# Designing a minibinder for KaiB

The target is the circadian clock protein KaiB.

Target sequence: MSDDKGLEKGQAPDEGAEADLDPNHYHLRLYVAGQTAKSLAATANLRRFCEEHLAGRYDIEVIDLMKNPKLAAGDQILAIPTLVRRLPSPLKRIIGDLSNTEKVLVGLDIRPKDAP

Starting binder sequence: SKLSKEEAEKIAEEFINKVIEQNAKDLGKSPDDEDVKEEVYESILHGSYDILKYAMPEYSKLSDEQLEQVAELAKKRSEKKLKELKEKRNQ

The predicted pose of the binder on its target:
């Protein structure tokens, strides 16, 4: 089992390849710009949200555009902070600091783990 | 140096409209959809960062001071638009 980057995966690393094929597993990116109070708040809010609503079925990649500014173009990021659900398809974006849990639930289109 | 007020306002409006277009596309809705617009205005107003330096390559030549002018105007315009939208919806 290999986790070769500083990806945020719940409390324990998951196998990335099998997680990519699981329609109930959420692959999330959080775009921030530096370690500002807003960036730290968005990161903390996202981790709390995922543990409460997606426990065991998510991974998070935090991308700091101060370190890698060109990465904004790949997901066409126009607002910071921005949360992107890359998988399951289709791509979803949520703008803001993620403090509103209901907005994040709706915006990520979270599905019950055992839905038919 | 600073942008003229007119130029900074134009850039701020173009930026807001681009975010609206992206949000509309992401939600499978029209850019004229009021909920699409409201989400964008609230995001910008609630302290969304000045993102022009990372988001719009054609504006990468603007100085940090110029981008700060644009970001401040984008917040002010978003606040105005949000109020107008909420008033229209309550009629």
């Amino acid at each position: 089992m290999s986790d070769d980057k500083g990806l945020e995966k719940g409390q324990a690393p998951d196998e990335g390849a099998e997680a990519d094929l699981d329609p109930n597993h959420y692959h999330l990116r959080l775009y921030v710009a530096g370690q500002t109070a807003k960036s730290l708040a968005a990161t903390a809010n996202l981790r709390r949200f995922c543990e409460e609503h997606l426990a065991g079925r998510y991974d998070i990649e935090v991308i700091d555009l101060m370190k890698n500014p060109k990465l904004a173009a790949g997901d066409q990021i126009l607002a910071i902070p921005t949360l992107v659900r890359r998988l399951p398809s289709p791509l979803k974006r949520i703008i803001g600091d993620l403090s509103n849990t209901e907005k994040v639930l709706v915006g990520l289109d979270i599905r019950p783990k055992d839905a038919p | 140096s600073k942008l003229s007020k007119e130029e900074a306002e134009k850039i701020a409006e173009e930026f807001i409209n681009k975010v609206i277009e992206q949000n509309a596309k992401d939600l499978g809705k029209s850019p004229d959809d009021e909920d699409v617009k409201e989400e964008v205005y609230e995001s910008i107003l609630h302290g969304s960062y000045d993102i022009l330096k990372y988001a719009m390559p054609e504006y990468s030549k603007l100085s940090d001071e110029q981008l700060e002018q644009v970001a401040e105007l984008a917040k002010k315009r978003s606040e105005k638009k949000l109020k107008e939208l909420k008033e229209k919806r309550n009629q």

All structures and binding outcomes here are computed predictions, with no measurements behind them.

## Helix 3 and the neighboring helix 1

Design 1 makes the edits Tyr49Glu/Tyr54Gln/Ala55Leu in the binder's helix 3. In the starting design, the first parent sequence, Tyr49 grazes KaiB Ala33, Tyr54 rests on KaiB Leu65, Met66 and Pro69, and Ala55 meets KaiB Leu78. Is the variant a predicted upgrade or downgrade?

Result: A large downgrade in predicted binding, with no reliable placement on the target. Losing the Tyr54 ring from a nonpolar patch may contribute, but the edits cannot be judged separately.

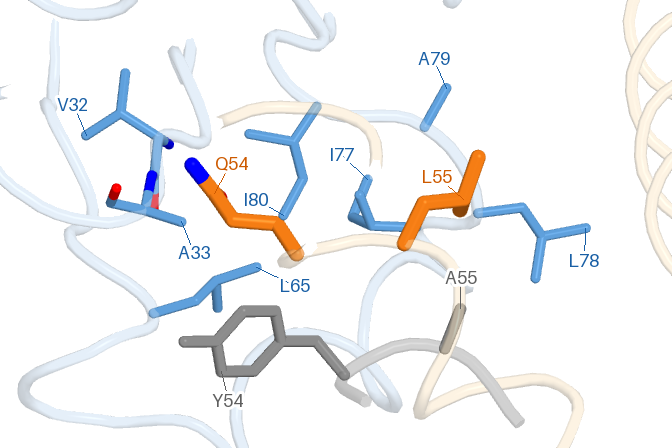
Tyr54Gln/Ala55Leu laid onto the parent's pose near KaiB Leu65, Leu78 and Ile80, with old side chains gray, new ones orange and target residues blue. In every panel, a dashed line is a polar contact in that particular model; some don't hold up in repeat predictions, and the text doesn't count them.

Design 2 is Asp26Trp/Tyr54Met. Binder Asp26, in helix 1, lies against KaiB Arg93 and forms a salt bridge with it, while Tyr54 covers KaiB Leu65, Met66 and Pro69. Does the pair improve predicted binding, or is it a liability?

Result: Neither; it is about neutral, and the parent stays. Trp26 and Met54 touch the same partners, without the salt bridge. The binder shifts, bringing its Tyr49 onto KaiB Leu78 and Ala79 and its Ser48 into a backbone-to-backbone hydrogen bond with KaiB Ile80. These gains may offset the loss.

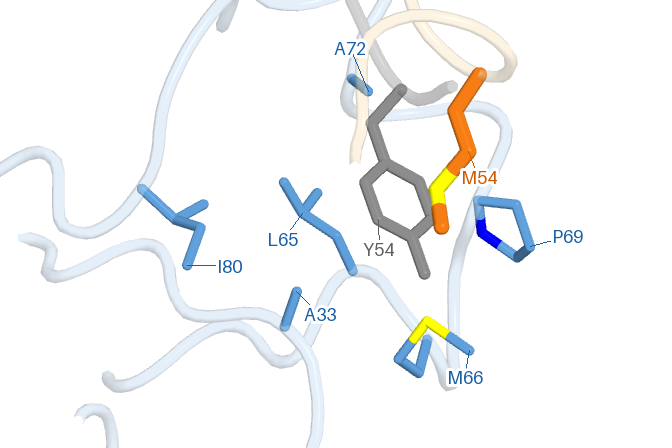
Tyr54Met beside KaiB Leu65, Met66 and Pro69.

Design 3 is Phe15Met/Gly47Tyr. Binder Phe15, in helix 1, brushes KaiB Leu78, and Gly47, in a binder loop, just reaches KaiB Lys38. Is the variant expected to bind more tightly or more loosely than the parent sequence?

Result: Far more loosely, and no dependable complex emerges. The loop may need glycine's flexibility, or helix 1 its aromatic ring.

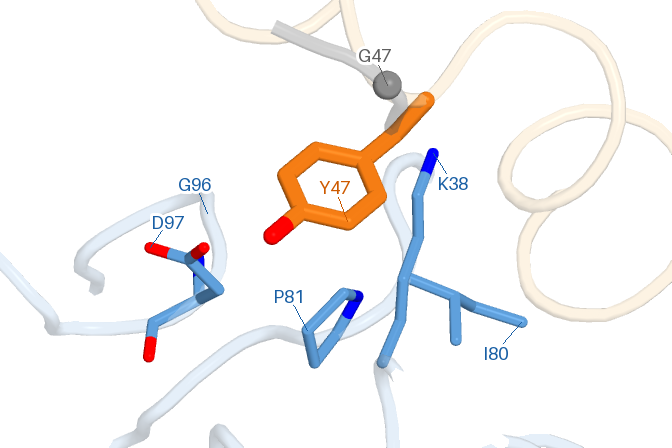
Gly47Tyr laid onto the parent's pose near KaiB Lys38, Ile80 and Pro81.

## Along helices 1 and 2

Design 4 is Glu34Ile, at a position in binder helix 2 with no lasting target contact. What does this edit do to predicted binding?

Result: It enhances predicted binding and becomes part of the parent sequence. Ile34 makes no lasting contact either, so the interface does not explain the gain.

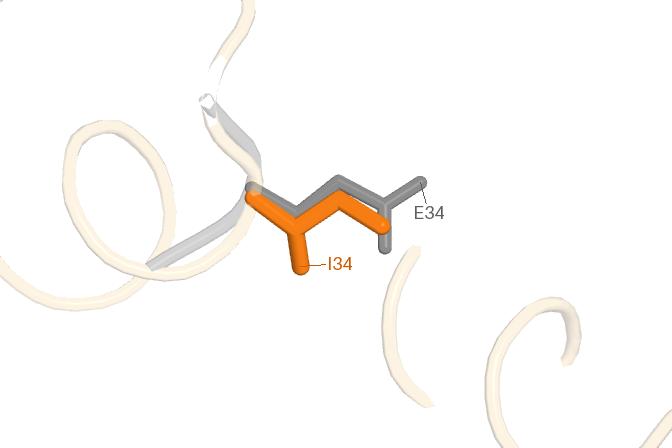
Glu34Ile, with the old binder laid onto the new pose and no target residue close enough to draw.

Design 5 is Val19Ser/Val40Met/Asp50Ser, with an edit in each of binder helices 1, 2 and 3. Val19 sits against KaiB Leu78, while Val40 and Asp50 skim KaiB Ile95 and Met66, respectively. Is the variant predicted to bind less well than the parent sequence?

Result: Yes, far less well, and its position on KaiB is uncertain. Polar serine is probably a poor partner for leucine, though the other edits may share the blame.

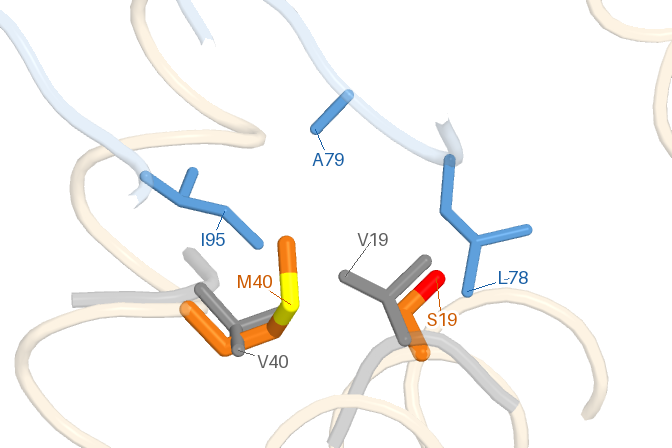
Val19Ser/Val40Met near KaiB Leu78, Ala79 and Ile95.

Design 6, Asp26Glu, lengthens the binder side chain that pairs with KaiB Arg93 and keeps its negative charge. Is this an upgrade or a downgrade for modelled binding?

Result: A large downgrade, leaving no trustworthy pose. Charge alone is apparently insufficient; the extra methylene may misplace the carboxylate.

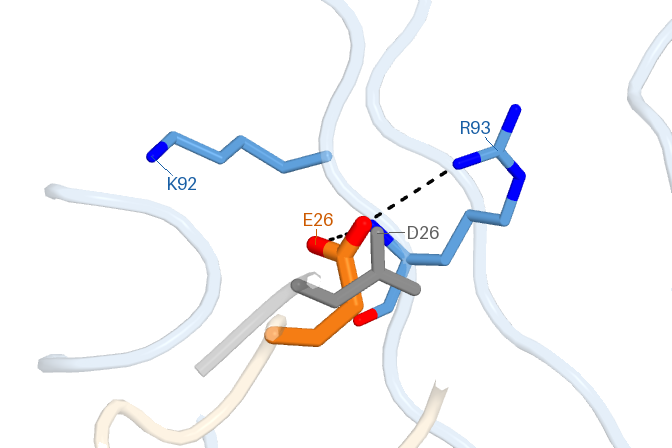
Asp26Glu beside KaiB Lys92 and Arg93.

Design 7 is Asp26Trp alone, replacing that same partner of KaiB Arg93 with a broad aromatic ring. Does it improve predicted binding, or is it a liability?

Result: It's a liability. Trp26 spreads over KaiB Thr82, Arg93 and Ile95, but the salt bridge disappears and binder Gln22 stops leaning on KaiB Arg93. The added packing seems to repay only part of the loss. The neutral outcome of design 2 may have depended on Tyr54Met and the shifted pose.

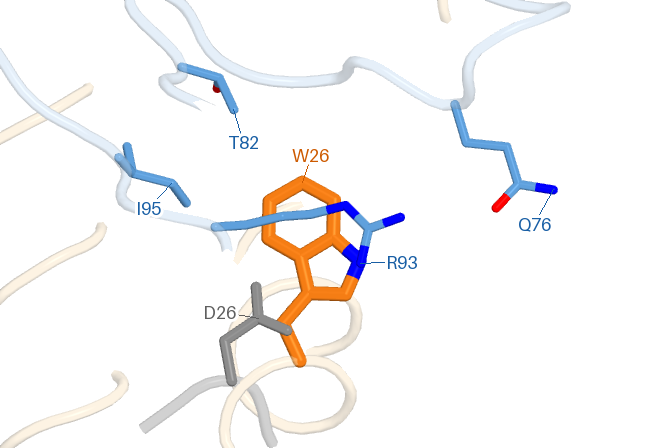
Asp26Trp among KaiB Gln76, Thr82, Arg93 and Ile95.

Design 8 is Lys18Phe, where the lysine in binder helix 1 makes glancing contact with KaiB Leu78. Is the modelled binding tighter or looser than the parent's?

Result: Much looser, with no convincing bound arrangement. So faint an original contact does not explain a drop this large.

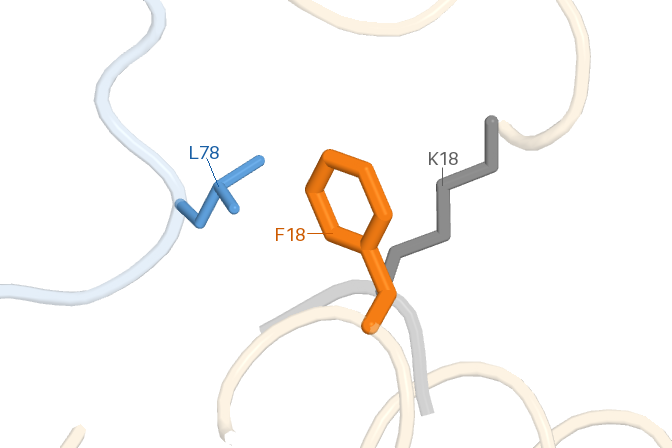
Lys18Phe near KaiB Leu78.

Design 9, Asp26Gln, puts a neutral amide where the binder has its salt bridge to KaiB Arg93. What does this do to computed binding?

Result: It severely impairs computed binding, and the binder cannot be placed reliably. Glutamine lacks both aspartate's short, charged side chain and tryptophan's broad packing surface, which may explain the difference.

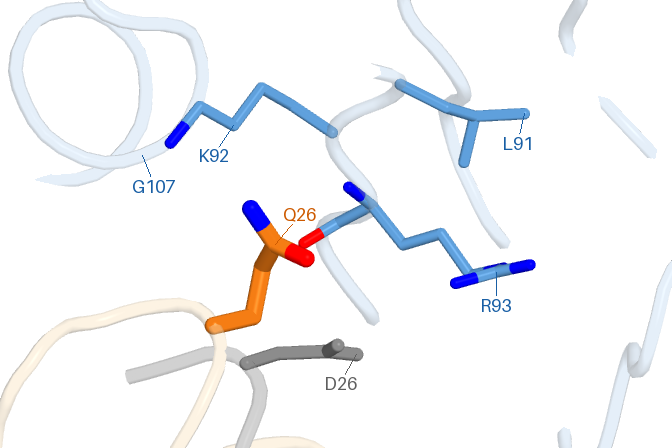
Asp26Gln near KaiB Leu91, Lys92 and Arg93.

Design 10 is Ser43Leu. In the parent sequence, this helix 2 serine hydrogen-bonds to the backbone of KaiB Ile80. Is the variant expected to bind less well?

Result: Yes, much less well, with no settled pose. Leucine has no hydroxyl to offer, and its bulk probably crowds a spot close to the target's backbone.

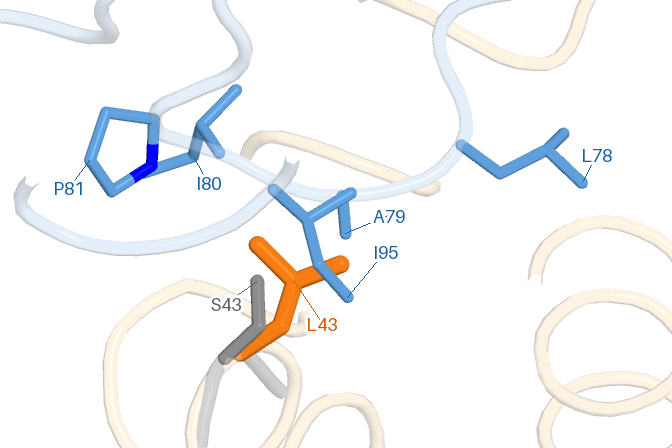
Ser43Leu laid onto the parent's pose near KaiB Ala79, Ile80 and Ile95.

## Around KaiB Leu78 and Met66

Design 11 is Phe15Tyr/Tyr49Phe/Asp50Ile. Binder Phe15 and Asp50 lightly touch KaiB Leu78 and Met66, respectively, and binder Tyr49 now has no consistent partner. Is the prediction an upgrade or a downgrade?

Result: An upgrade, and all three edits are carried forward. Tyr15 hydrogen-bonds to the backbone of KaiB Leu78, Ile50 settles on KaiB Met66 and Pro69, and Phe49 stays unengaged. Both the new hydroxyl and the swap of a charge for a nonpolar group plausibly help, but neither is tested alone.

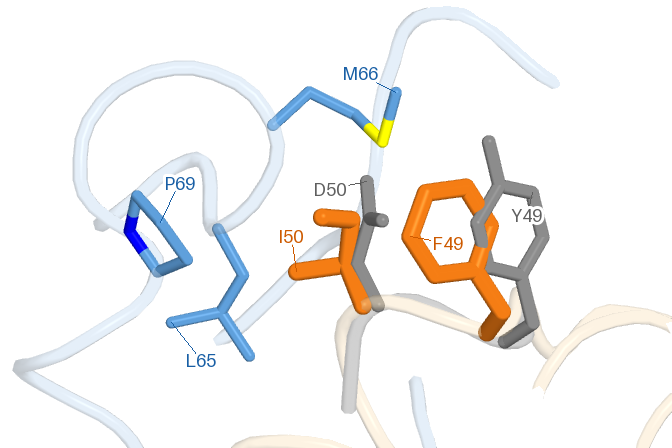
Asp50Ile/Tyr49Phe with KaiB Leu65, Met66 and Pro69.

Design 12 is Val19Trp/Ile51Val. Binder Val19 presses on KaiB Leu78, and Ile51, in helix 3, nestles among KaiB Leu65, Leu78 and Ile80. Does the pair improve modelled binding, or is it a liability?

Result: It's a serious liability, yielding no credible complex. Tryptophan may overfill its space, valine may leave a gap, or both.

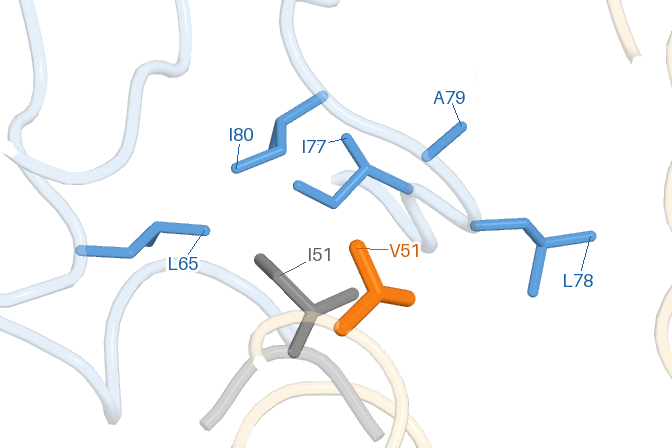
Ile51Val among KaiB Leu65, Leu78 and Ile80.

## The loop facing KaiB Lys38

Design 13 is Tyr15Glu/Leu27Val/His46Asn. In binder helix 1, Tyr15 bonds to the KaiB Leu78 backbone and Leu27 grazes KaiB Ile94; in the loop, His46 rests on KaiB Lys38. Is the variant predicted to bind more tightly or more loosely?

Result: Far more loosely. Asn46 still meets KaiB Lys38, but Glu15 and Val27 hold no steady contacts. Binder Glu39 also leaves KaiB Lys103, and Ile50 leaves KaiB Met66 and Pro69. Losing the tyrosine's ring and hydrogen bond is a plausible cause, though not an isolated one.

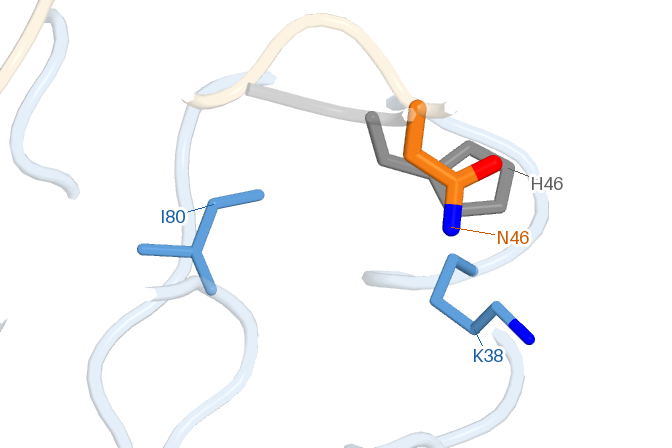
His46Asn near KaiB Lys38 and Ile80.

Design 14 is Val40Ala/His46Glu. Binder Val40 only brushes KaiB Ile95, and His46 lies against KaiB Lys38. What do these edits do to predicted binding?

Result: They enhance it, and both join the parent sequence. Ala40 still brushes KaiB Ile95, while Glu46 touches and hydrogen-bonds to KaiB Thr36. Binder Glu42 gains a backbone hydrogen bond to KaiB Lys38, Ile50 reaches KaiB Leu65, and Ala55 reaches KaiB Ala72. Together these seem to outweigh the loss of Ser43's bond to KaiB Ile80, which suggests that bulk was the greater problem in Ser43Leu.

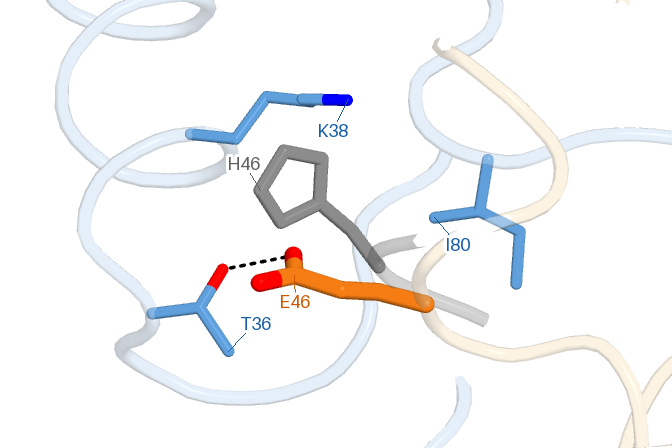
His46Glu near KaiB Thr36, Lys38 and Ile80.

## Helix 3 against KaiB Pro69

Design 15, Tyr54Phe, removes the hydroxyl from a binder ring that now lies on KaiB Pro69 and Lys70. Is the variant predicted to bind less well than the parent sequence?

Result: Yes, far less well. Phe54 keeps both partners, but binder Ile50, Ile51 and Ala55 lose KaiB Leu65, Ile77 and Ala72, respectively. Binder Ser43 regains its hydrogen bond, and Glu46 adds contacts with KaiB Lys38 and Ile80. Helix 3 may sit less snugly, although the contacts show no direct role for the hydroxyl.

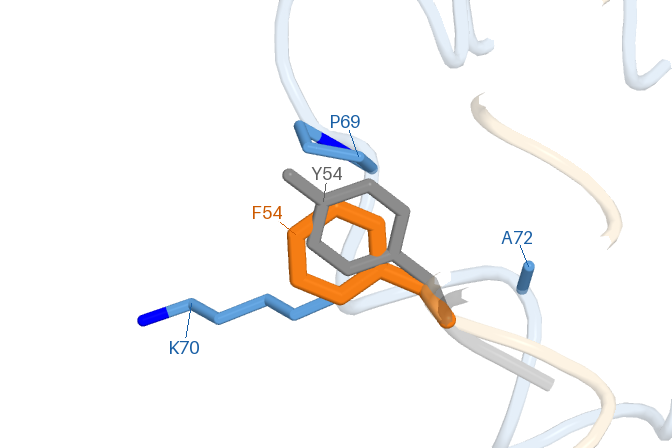
Tyr54Phe beside KaiB Pro69, Lys70 and Ala72.

Design 16 is Tyr54Arg/Ala55Leu. Binder Tyr54 covers KaiB Pro69 and Lys70, and Ala55 meets KaiB Ala72. For predicted binding, is this an upgrade or a downgrade?

Result: A downgrade, so the parent stays. Leu55 reaches KaiB Leu65, Ala72 and Ile77, and Glu46 gains KaiB Lys38, but Arg54 keeps only KaiB Pro69. Binder Ile50 loses KaiB Pro69, and Ile51 loses KaiB Ile77. The new side chains may fit at their neighbors' expense.

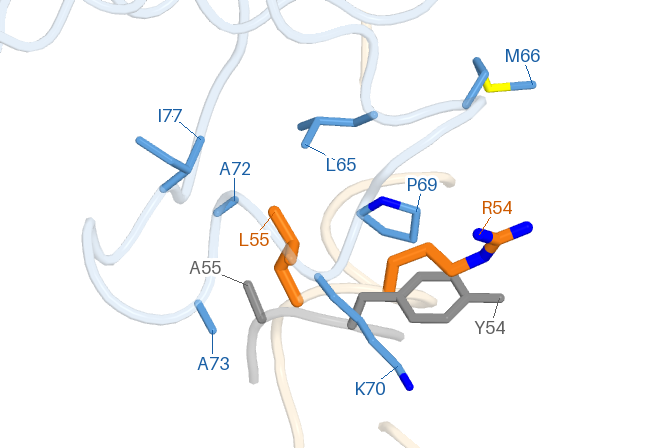
Tyr54Arg/Ala55Leu near KaiB Leu65, Pro69, Ala72 and Ile77.

## The whole interface

Design 14 is the best overall, with far better predicted binding than the start and a confidently modelled interface. It carries Phe15Tyr/Glu34Ile/Val40Ala/His46Glu/Tyr49Phe/Asp50Ile.

Final binder sequence: SKLSKEEAEKIAEEYINKVIEQNAKDLGKSPDDIDVKEEAYESILEGSFIILKYAMPEYSKLSDEQLEQVAELAKKRSEKKLKELKEKRNQ

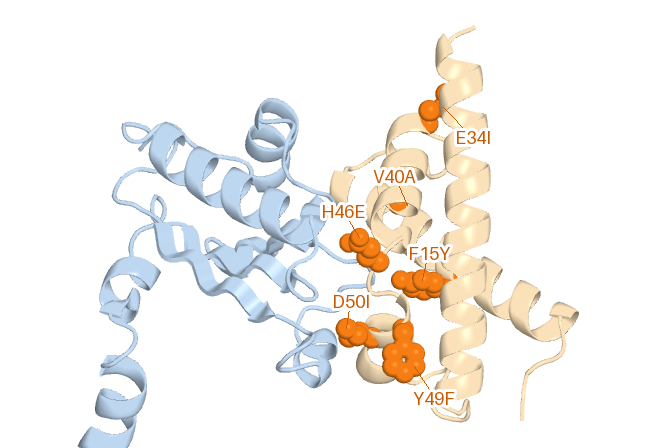
The final complex, with KaiB pale blue, the binder pale orange and side chains that differ from the start as orange spheres.

The predictions favor a binder that surrounds KaiB Leu78 with medium-sized nonpolar side chains, here Val19, Ile51 and Met56. Helix 3 extends this surface with nonpolar Ile50 on KaiB Leu65 and Pro69, Tyr54 on KaiB Pro69 and Lys70, and small Ala55 on KaiB Ala72. Binder Asn23 and Glu39 cover KaiB Ile95.

Around this packing, they favor well-placed polar groups. Binder Tyr15 and Gln22 hydrogen-bond to the backbones of KaiB Leu78 and Gln76, and Glu46 bonds to KaiB Thr36. The binder's acidic Asp26 and Glu39 pair with KaiB Arg93 and Lys103. Isoleucine is also preferred at binder position 34, without steadily touching the target.

Judged by single edits, the predictions disfavor replacing Asp26, even with glutamate, putting a bulky leucine at position 43, or putting phenylalanine at 18 or 54. Less certainly, because these edits come in groups, they disfavor resizing Val19 or Ile51, enlarging Gly47 or Ala55, and removing the ring at binder position 15.